# Minibinder design against a bacterial DUF1579 domain-containing protein

Target sequence: MADDGGTGARAHGRTPEPHPDLKGLDRLVGTWEVSGEARGRVTFEWMEGGFFLTQRVHLEHEGQEIKGVEIIGHEKPFGAEPSEEIRSRFYASTGDTLDYVYEMEGDALTIWAGGKGSPAYYRGTFGADGDTLTGAWHYPGGGGYETTSTRVG

Starting binder: GRAEADRLIDRFERLAADRDADEVEVWRALAEAKKLVRSHPDELSPAQVERMYQAAERLSRNGGLPYPLRWQLRSFAAFAERLLRRMRQ

Folding the sequences together gives this model.
Amino acid sequence: MADDGGTGARAHGRTPEPHPDLKGLDRLVGTWEVSGEARGRVTFEWMEGGFFLTQRVHLEHEGQEIKGVEIIGHEKPFGAEPSEEIRSRFYASTGDTLDYVYEMEGDALTIWAGGKGSPAYYRGTFGADGDTLTGAWHYPGGGGYETTSTRVG
Amino acid sequence: GRAEADRLIDRFERLAADRDADEVEVWRALAEAKKLVRSHPDELSPAQVERMYQAAERLSRNGGLPYPLRWQLRSFAAFAERLLRRMRQ
Repeated sequence: MADDGGTGARAHGRTPEPHPDLKGLDRLVGTWEVSGEARGRVTFEWMEGGFFLTQRVHLEHEGQEIKGVEIIGHEKPFGAEPSEEIRSRFYASTGDTLDYVYEMEGDALTIWAGGKGSPAYYRGTFGADGDTLTGAWHYPGGGGYETTSTRVG
Repeated sequence: GRAEADRLIDRFERLAADRDADEVEVWRALAEAKKLVRSHPDELSPAQVERMYQAAERLSRNGGLPYPLRWQLRSFAAFAERLLRRMRQ
């Protein structure tokens, strides 16, 4: 009797669903061996709910270890609309946090360091079977590096 | 040669001293510094490597530069420091 207020009229019975543009990131799910100018292993998996993809990173580049966890998805402050871009933050074992923007178009993955249009970005292409990702980090004037990632799990 | 390396290091140091250094120019200077130490480390003096180390360290602390660049600058500084230690052994 006490719960017959008008609040039920606002519920549509729908469970919120992840934005469809996250579907392209499914291609990343799994564990990858990274080779080339950076070497090591990364693992992508969806968090419960499907709104955020995590990447656990353990790589070496130029004799330096790169370790940490990245959280990738649309940022949605409580009570606000989700960001239009797919954003991420990498939490490094050094205590640093680094922000990125992810874009998928066809077989191409672009990761912008900081924000979209950054002069520093990754671009990679998935192979025909989806089990290879070949690409590079690009910086102005060169000094980037190339990698090949092969799915092992 | 050494004269070309000194010009590059001079530019790197000038950017490090400029609180308003342009991001793209810092990226380009860093790329050239990396190429120099990777391709021709035996052609560099310890003093030249020390100068690159100090410049990269200073730039990595410049809050006017974006974090991705500052991360790469600190990474390069660490590499330069390791190279310097090997040269002084």

All structures and outcomes here are predictions from modeling, and none was measured in the lab.

## The surface around target Y139

The first variant changed W to V at position 27, in helix 2 of the binder, where the tryptophan lay against target A120, Y139 and P140. When this substitution was modeled, the complex was severely destabilized, and the starting design remained the running best. The variant could not be placed reliably on the target, so its contacts are unknown. Valine is much smaller than tryptophan and probably could not cover the same stretch of nonpolar surface.

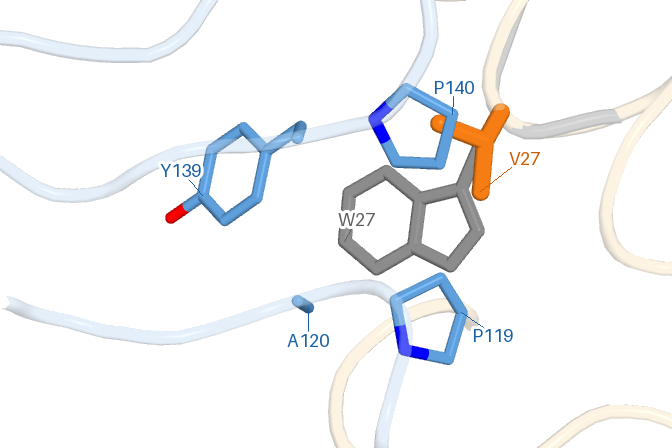
W to V at position 27, overlaid on the earlier design's pose near target P119, A120, Y139 and P140, with the old side chain gray, the new one orange and target residues blue. Throughout, dashed lines are the polar contacts of just the one model drawn; the text goes by what most predictions agree on, which may be fewer bonds.

The next substitution was P to F at position 68, in binder helix 4, where the proline touched only target A113. In silico, affinity improved greatly, and this variant became the running best. The phenylalanine kept the contact with A113 and also reached target Y100, A120, W137 and Y139, while binder Q72 lost its hydrogen bond to Y139. The ring likely filled an aromatic-lined hollow that proline had left largely empty, burying enough nonpolar surface to outweigh the lost bond.

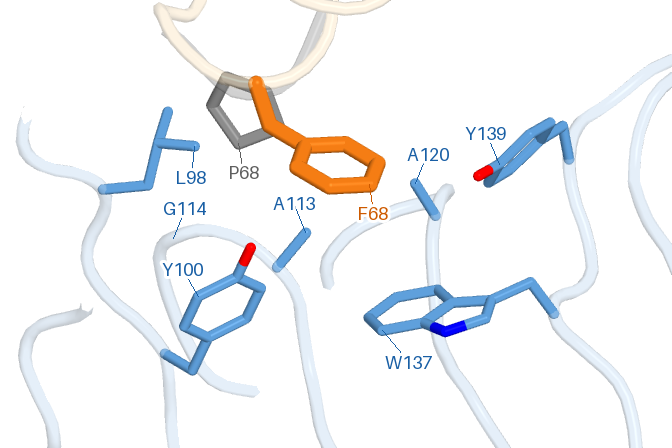
P to F at position 68, with target Y100, A113, A120, W137 and Y139.

One variant combined R to E at position 28 with F to L at position 68. Binder R28, in helix 2, rested on target P140, and F68 sat among the aromatic residues just described. Introduced into the running best, the pair produced a predicted loss in binding and was not kept. E28 touched target P140 and G141, but L68 reached only A113. Binder K34 also traded its hydrogen bond to the target G143 backbone for a salt bridge with target E62. The shrunken contact at 68 was the likelier cause, although this variant alone could not separate the substitutions.

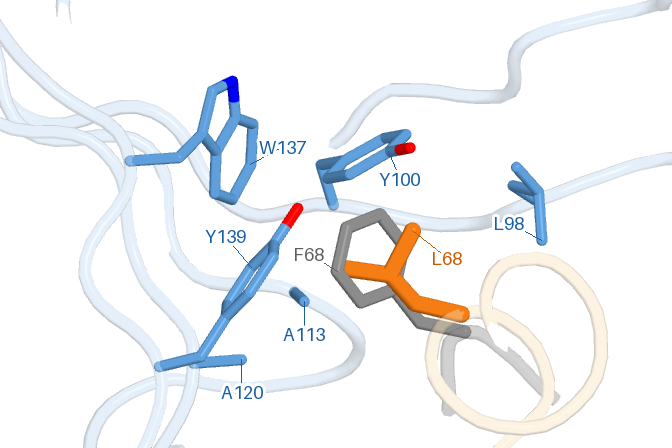
F to L at position 68, with target Y100, A113, A120, W137 and Y139.

R to E at position 28 was then made by itself, again replacing the arginine on target P140. The prediction was essentially no change in binding, and R28 stayed. The glutamate still lay against P140, and binder K34 gained the salt bridge with target E62. Since reversing the charge mattered so little, this contact probably relied on the side chain's carbon stem. The result also pointed to leucine at 68 as the source of the previous loss.

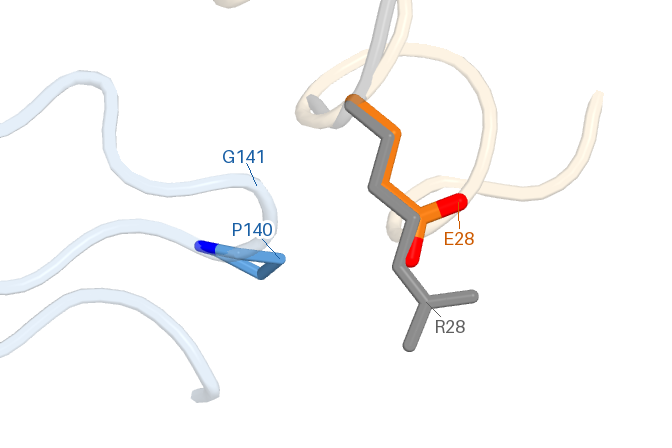
R to E at position 28, with target P140 and G141.

Two substitutions in helix 4 followed, Q to F at position 72 and F to L at position 79. Binder Q72 only grazed target Y139, and F79 made similarly faint contact with target E62 and Q64. When the two were modeled together, the complex was strongly destabilized, so neither was adopted. F72 settled against Y139, and L79 had no lasting contact. Binder F68 lost target A120, W137 and Y139 and instead touched L98, as did binder Y67, while the K34 salt bridge reappeared. A bulky ring at 72 may have crowded F68 out of its hollow, but a contribution from position 79 could not be excluded.

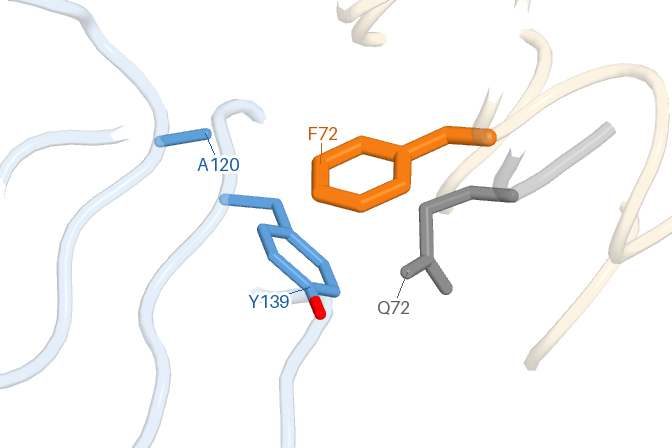
Q to F at position 72, with target A120 and Y139.

Another variant replaced both interface tryptophans, with W to F at position 27 and W to Q at position 71. Binder W27 covered target A120, Y139 and P140, while W71, in helix 4, lay on target F90 and L98. Computed affinity fell far below that of the running best, which was retained. No trustworthy bound arrangement emerged. Phenylalanine offers a smaller ring, and polar glutamine is a poor partner for a greasy patch, so either substitution or both could have been responsible.

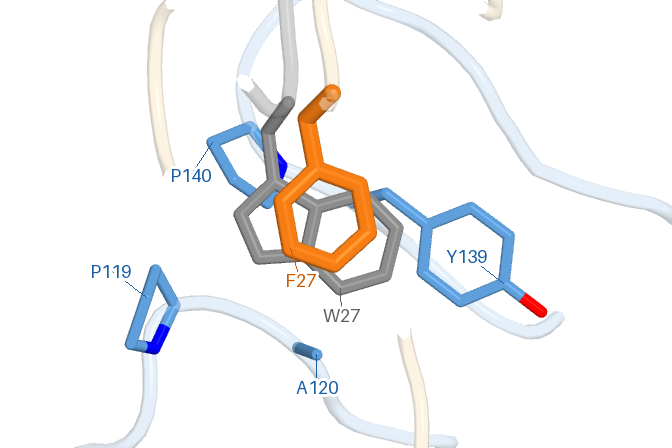
W to F at position 27, with target P119, A120, Y139 and P140.

## The edge at target E62 and Q64

R to M at position 38 was paired with R to Q at position 82. Binder R38, in helix 2, leaned on target E62 and formed a salt bridge with it, and R82, in helix 4, hydrogen-bonded to the backbone of the same residue. In the running best, these substitutions produced no net change in predicted binding and were not carried forward. M38 still touched E62, Q82 just brushed target Q64, and binder K34 formed a salt bridge with E62. The lysine may have compensated, or these polar links may have been worth little because water competes for them.

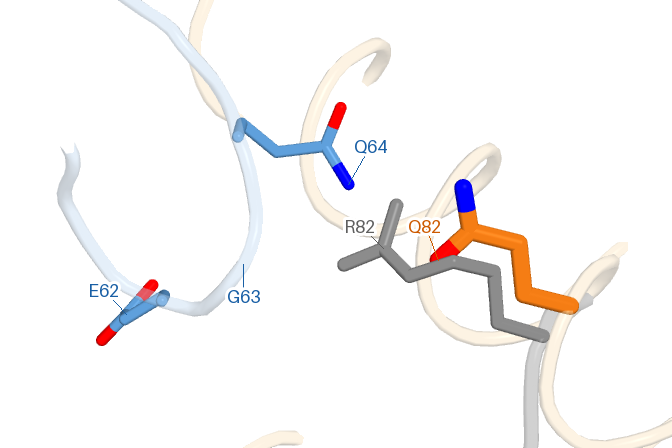
R to Q at position 82, with target E62, G63 and Q64.

Next came S to T at position 75, in helix 4, where the serine made only light contact with target Q64. The result was about the same predicted binding, and the running best kept its serine. Threonine fitted more closely against Q64. Its extra methyl group was evidently accommodated, but presumably buried too little surface to matter.

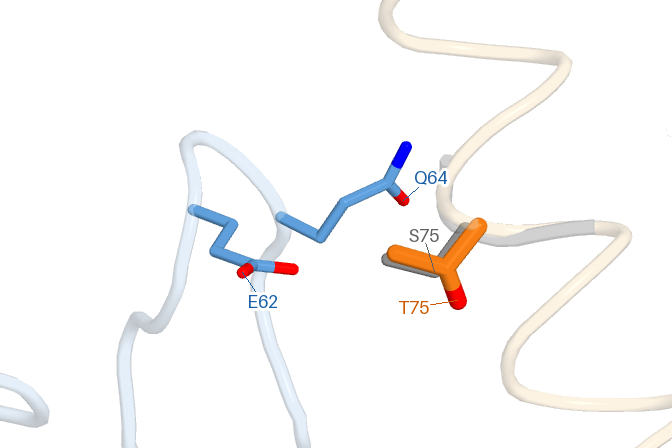
S to T at position 75, with target E62 and Q64.

## The two sides of target A120 and Y139

W to M at position 27 again replaced the binder's indole ring on target A120, Y139 and P140. When it was modeled, the complex was greatly destabilized, and the tryptophan stayed. As with valine, no dependable placement on the target was found. Methionine is long and hydrophobic, so those properties alone seemed insufficient. The site probably called for a broad, rigid face to lay against the tyrosine and proline rings.

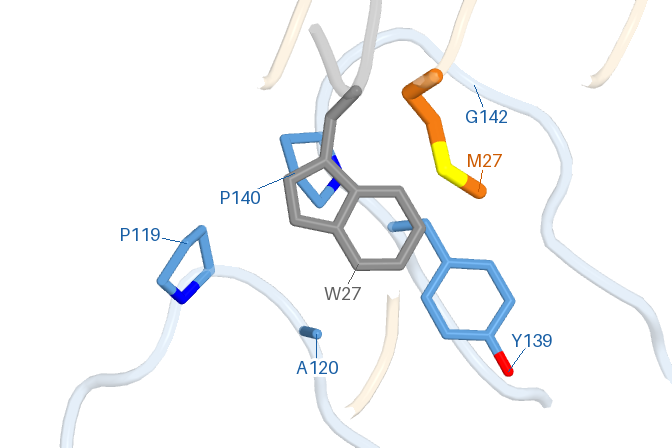
W to M at position 27, with target P119, A120, Y139, P140 and G142.

The following variant changed F to I at position 68, where the binder's ring contacted target Y100, A113, A120, W137 and Y139. In silico, affinity declined steeply relative to the running best, and the substitution was dropped. Isoleucine touched only A113. Hydrogen bonds appeared from binder W71 to target D96 and from binder Q72 to Y139, and binder K34 switched from target G143 to E62. These new polar contacts apparently could not make up for the vacated hollow, which isoleucine, like leucine and proline, seemed unable to span.

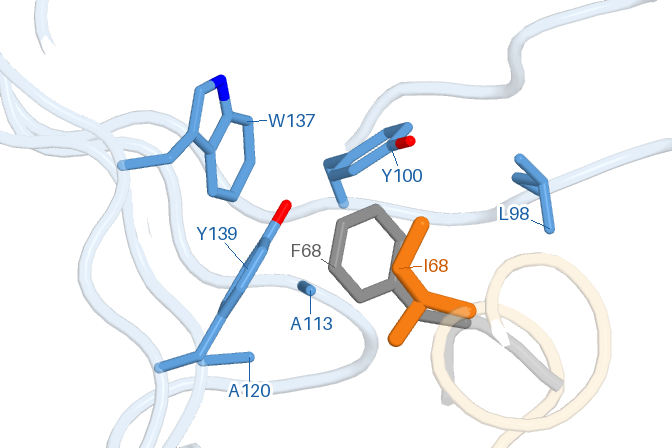
F to I at position 68, with target Y100, A113, A120, W137 and Y139.

## The glycine loop and the polar rim

A to H at position 31 was combined with R to K at position 74. Binder A31, in helix 2, sat against G141 and G142 in a glycine-rich target loop, and R74, in helix 4, formed a salt bridge with target D96. Together they produced a loss in predicted binding, leaving the running best as it was. H31 contacted G142 and G143, and K74 made no steady contact. Binder R28 lost target P140, while K34 left G143 to pair with target E62. Histidine may have been too bulky so close to the loop's backbone, and the shorter lysine may have fallen short of D96. Neither substitution was tested alone.

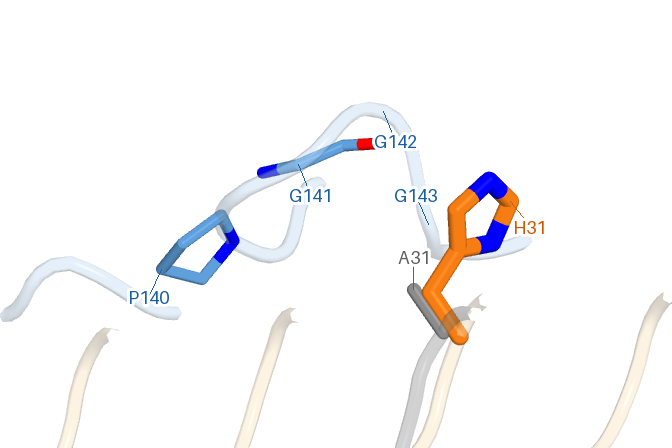
A to H at position 31, with target P140, G141, G142 and G143.

Two valines were then introduced in helix 4, Q to V at position 72 and A to V at position 78. The old residues had only glancing contacts, binder Q72 with target Y139 and A78 with target Q64. This gave a better predicted binder, which became the running best with both substitutions. V72 packed against Y139 and V78 against Q64, and binder R82 gained a hydrogen bond to the target G63 backbone. Unlike in the variant with phenylalanine at 72, F68 kept its contacts. Compact nonpolar side chains probably closed small gaps without disturbing their neighbors, though the gain could not be assigned to either valine.

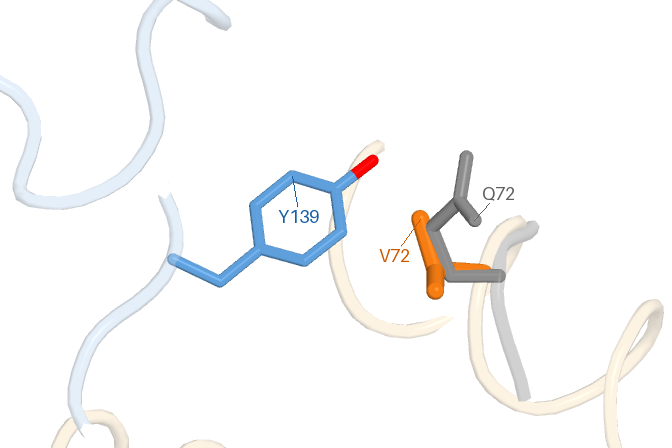
Q to V at position 72, with target Y139.

The next variant carried R to S at position 38 and V to T at position 78. Binder R38 held its salt bridge to target E62, and V78 lay against target Q64. When these were modeled, the stability of the complex was largely unaffected, and neither was kept. S38 had no persistent contact, but binder K34 again took up E62, and binder V24 gained contact with target P140. T78 still touched Q64. Threonine has nearly the shape of valine, suggesting that fit mattered more at 78 than strict hydrophobicity.

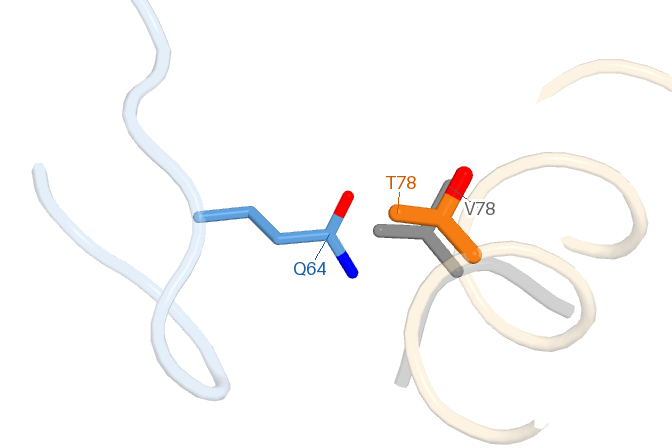
V to T at position 78, with target Q64.

## Target P119 and the neighboring surface

E to Y at position 23 was made together with F to V at position 68. Binder E23, in helix 2, touched target P119, and F68 occupied its aromatic hollow. Predicted affinity dropped far below the running best, and the variant was set aside. Y23 remained on P119, whereas V68 touched only target Y100 and A113. Binder W71 gained packing and a hydrogen bond with target D96. Losing the ring at 68 was the probable cause, in line with the other aliphatic residues tried there, but the effect of the tyrosine was not isolated.

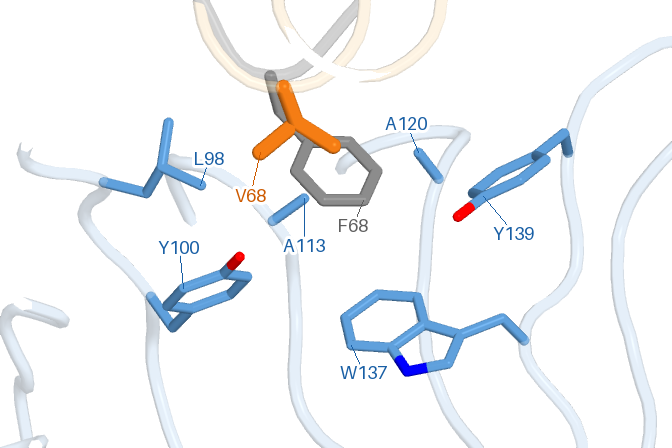
F to V at position 68, with target Y100, A113, A120, W137 and Y139.

E to A at position 23 was paired with K to R at position 34, both in helix 2. Binder E23 rested on target P119, and K34 lay against target G143 and hydrogen-bonded to its backbone. Introduced into the running best, the pair weakened computed binding and was not adopted. A23 no longer held P119. R34 kept the backbone hydrogen bond and added a salt bridge with target E62, and binder R38 gained one with target E37. The contacts did not clearly explain the decline. Losing P119 may have cost more than the salt bridges returned, but either substitution could have contributed.

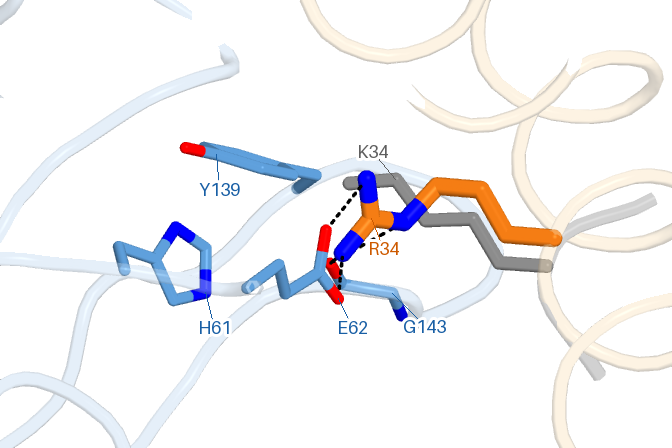
K to R at position 34, with target H61, E62, Y139 and G143.

## The interface as a whole

The best design overall carried P to F at position 68, Q to V at position 72 and A to V at position 78. It was predicted to bind far better than the starting design, with a confidently modeled interface.

Its sequence: GRAEADRLIDRFERLAADRDADEVEVWRALAEAKKLVRSHPDELSPAQVERMYQAAERLSRNGGLPYFLRWVLRSFAVFAERLLRRMRQ

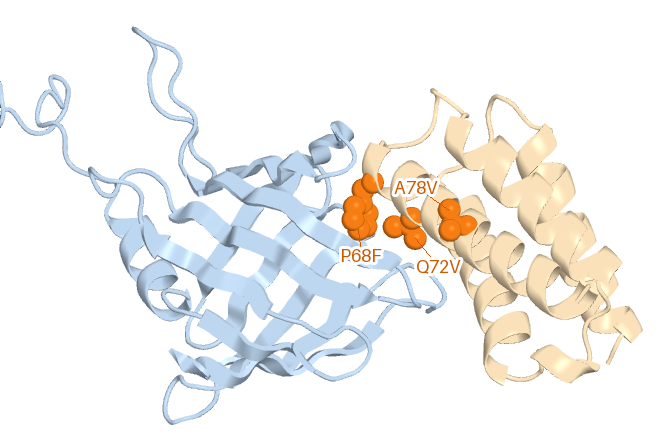
The whole final complex, with the target pale blue, the binder pale orange and the side chains that differ from the start shown as orange spheres.

The predictions favored two large aromatic anchors on the binder: tryptophan at 27, across target A120, Y139 and P140, and phenylalanine at 68, among target Y100, A113, A120, W137 and Y139. Every variant that replaced either one fared worse, and aliphatic residues were poor substitutes. Around the anchors, the modeling favored compact side chains, with valine at 72 against target Y139 and valine or threonine at 78 against target Q64. Binder W71 on target L98, A31 and K34 by the glycine loop, R74 at target D96 and E23 on target P119 appeared worth keeping, although each was changed only alongside another substitution.

Binder positions 28, 38, 75 and 82 tolerated the replacements tried, and extra salt bridges to target E62 brought no evident predicted benefit. The main things to avoid, on these predictions, were shrinking either anchor, giving up nonpolar packing for polar contacts and, less certainly, adding bulk at 31 or 72.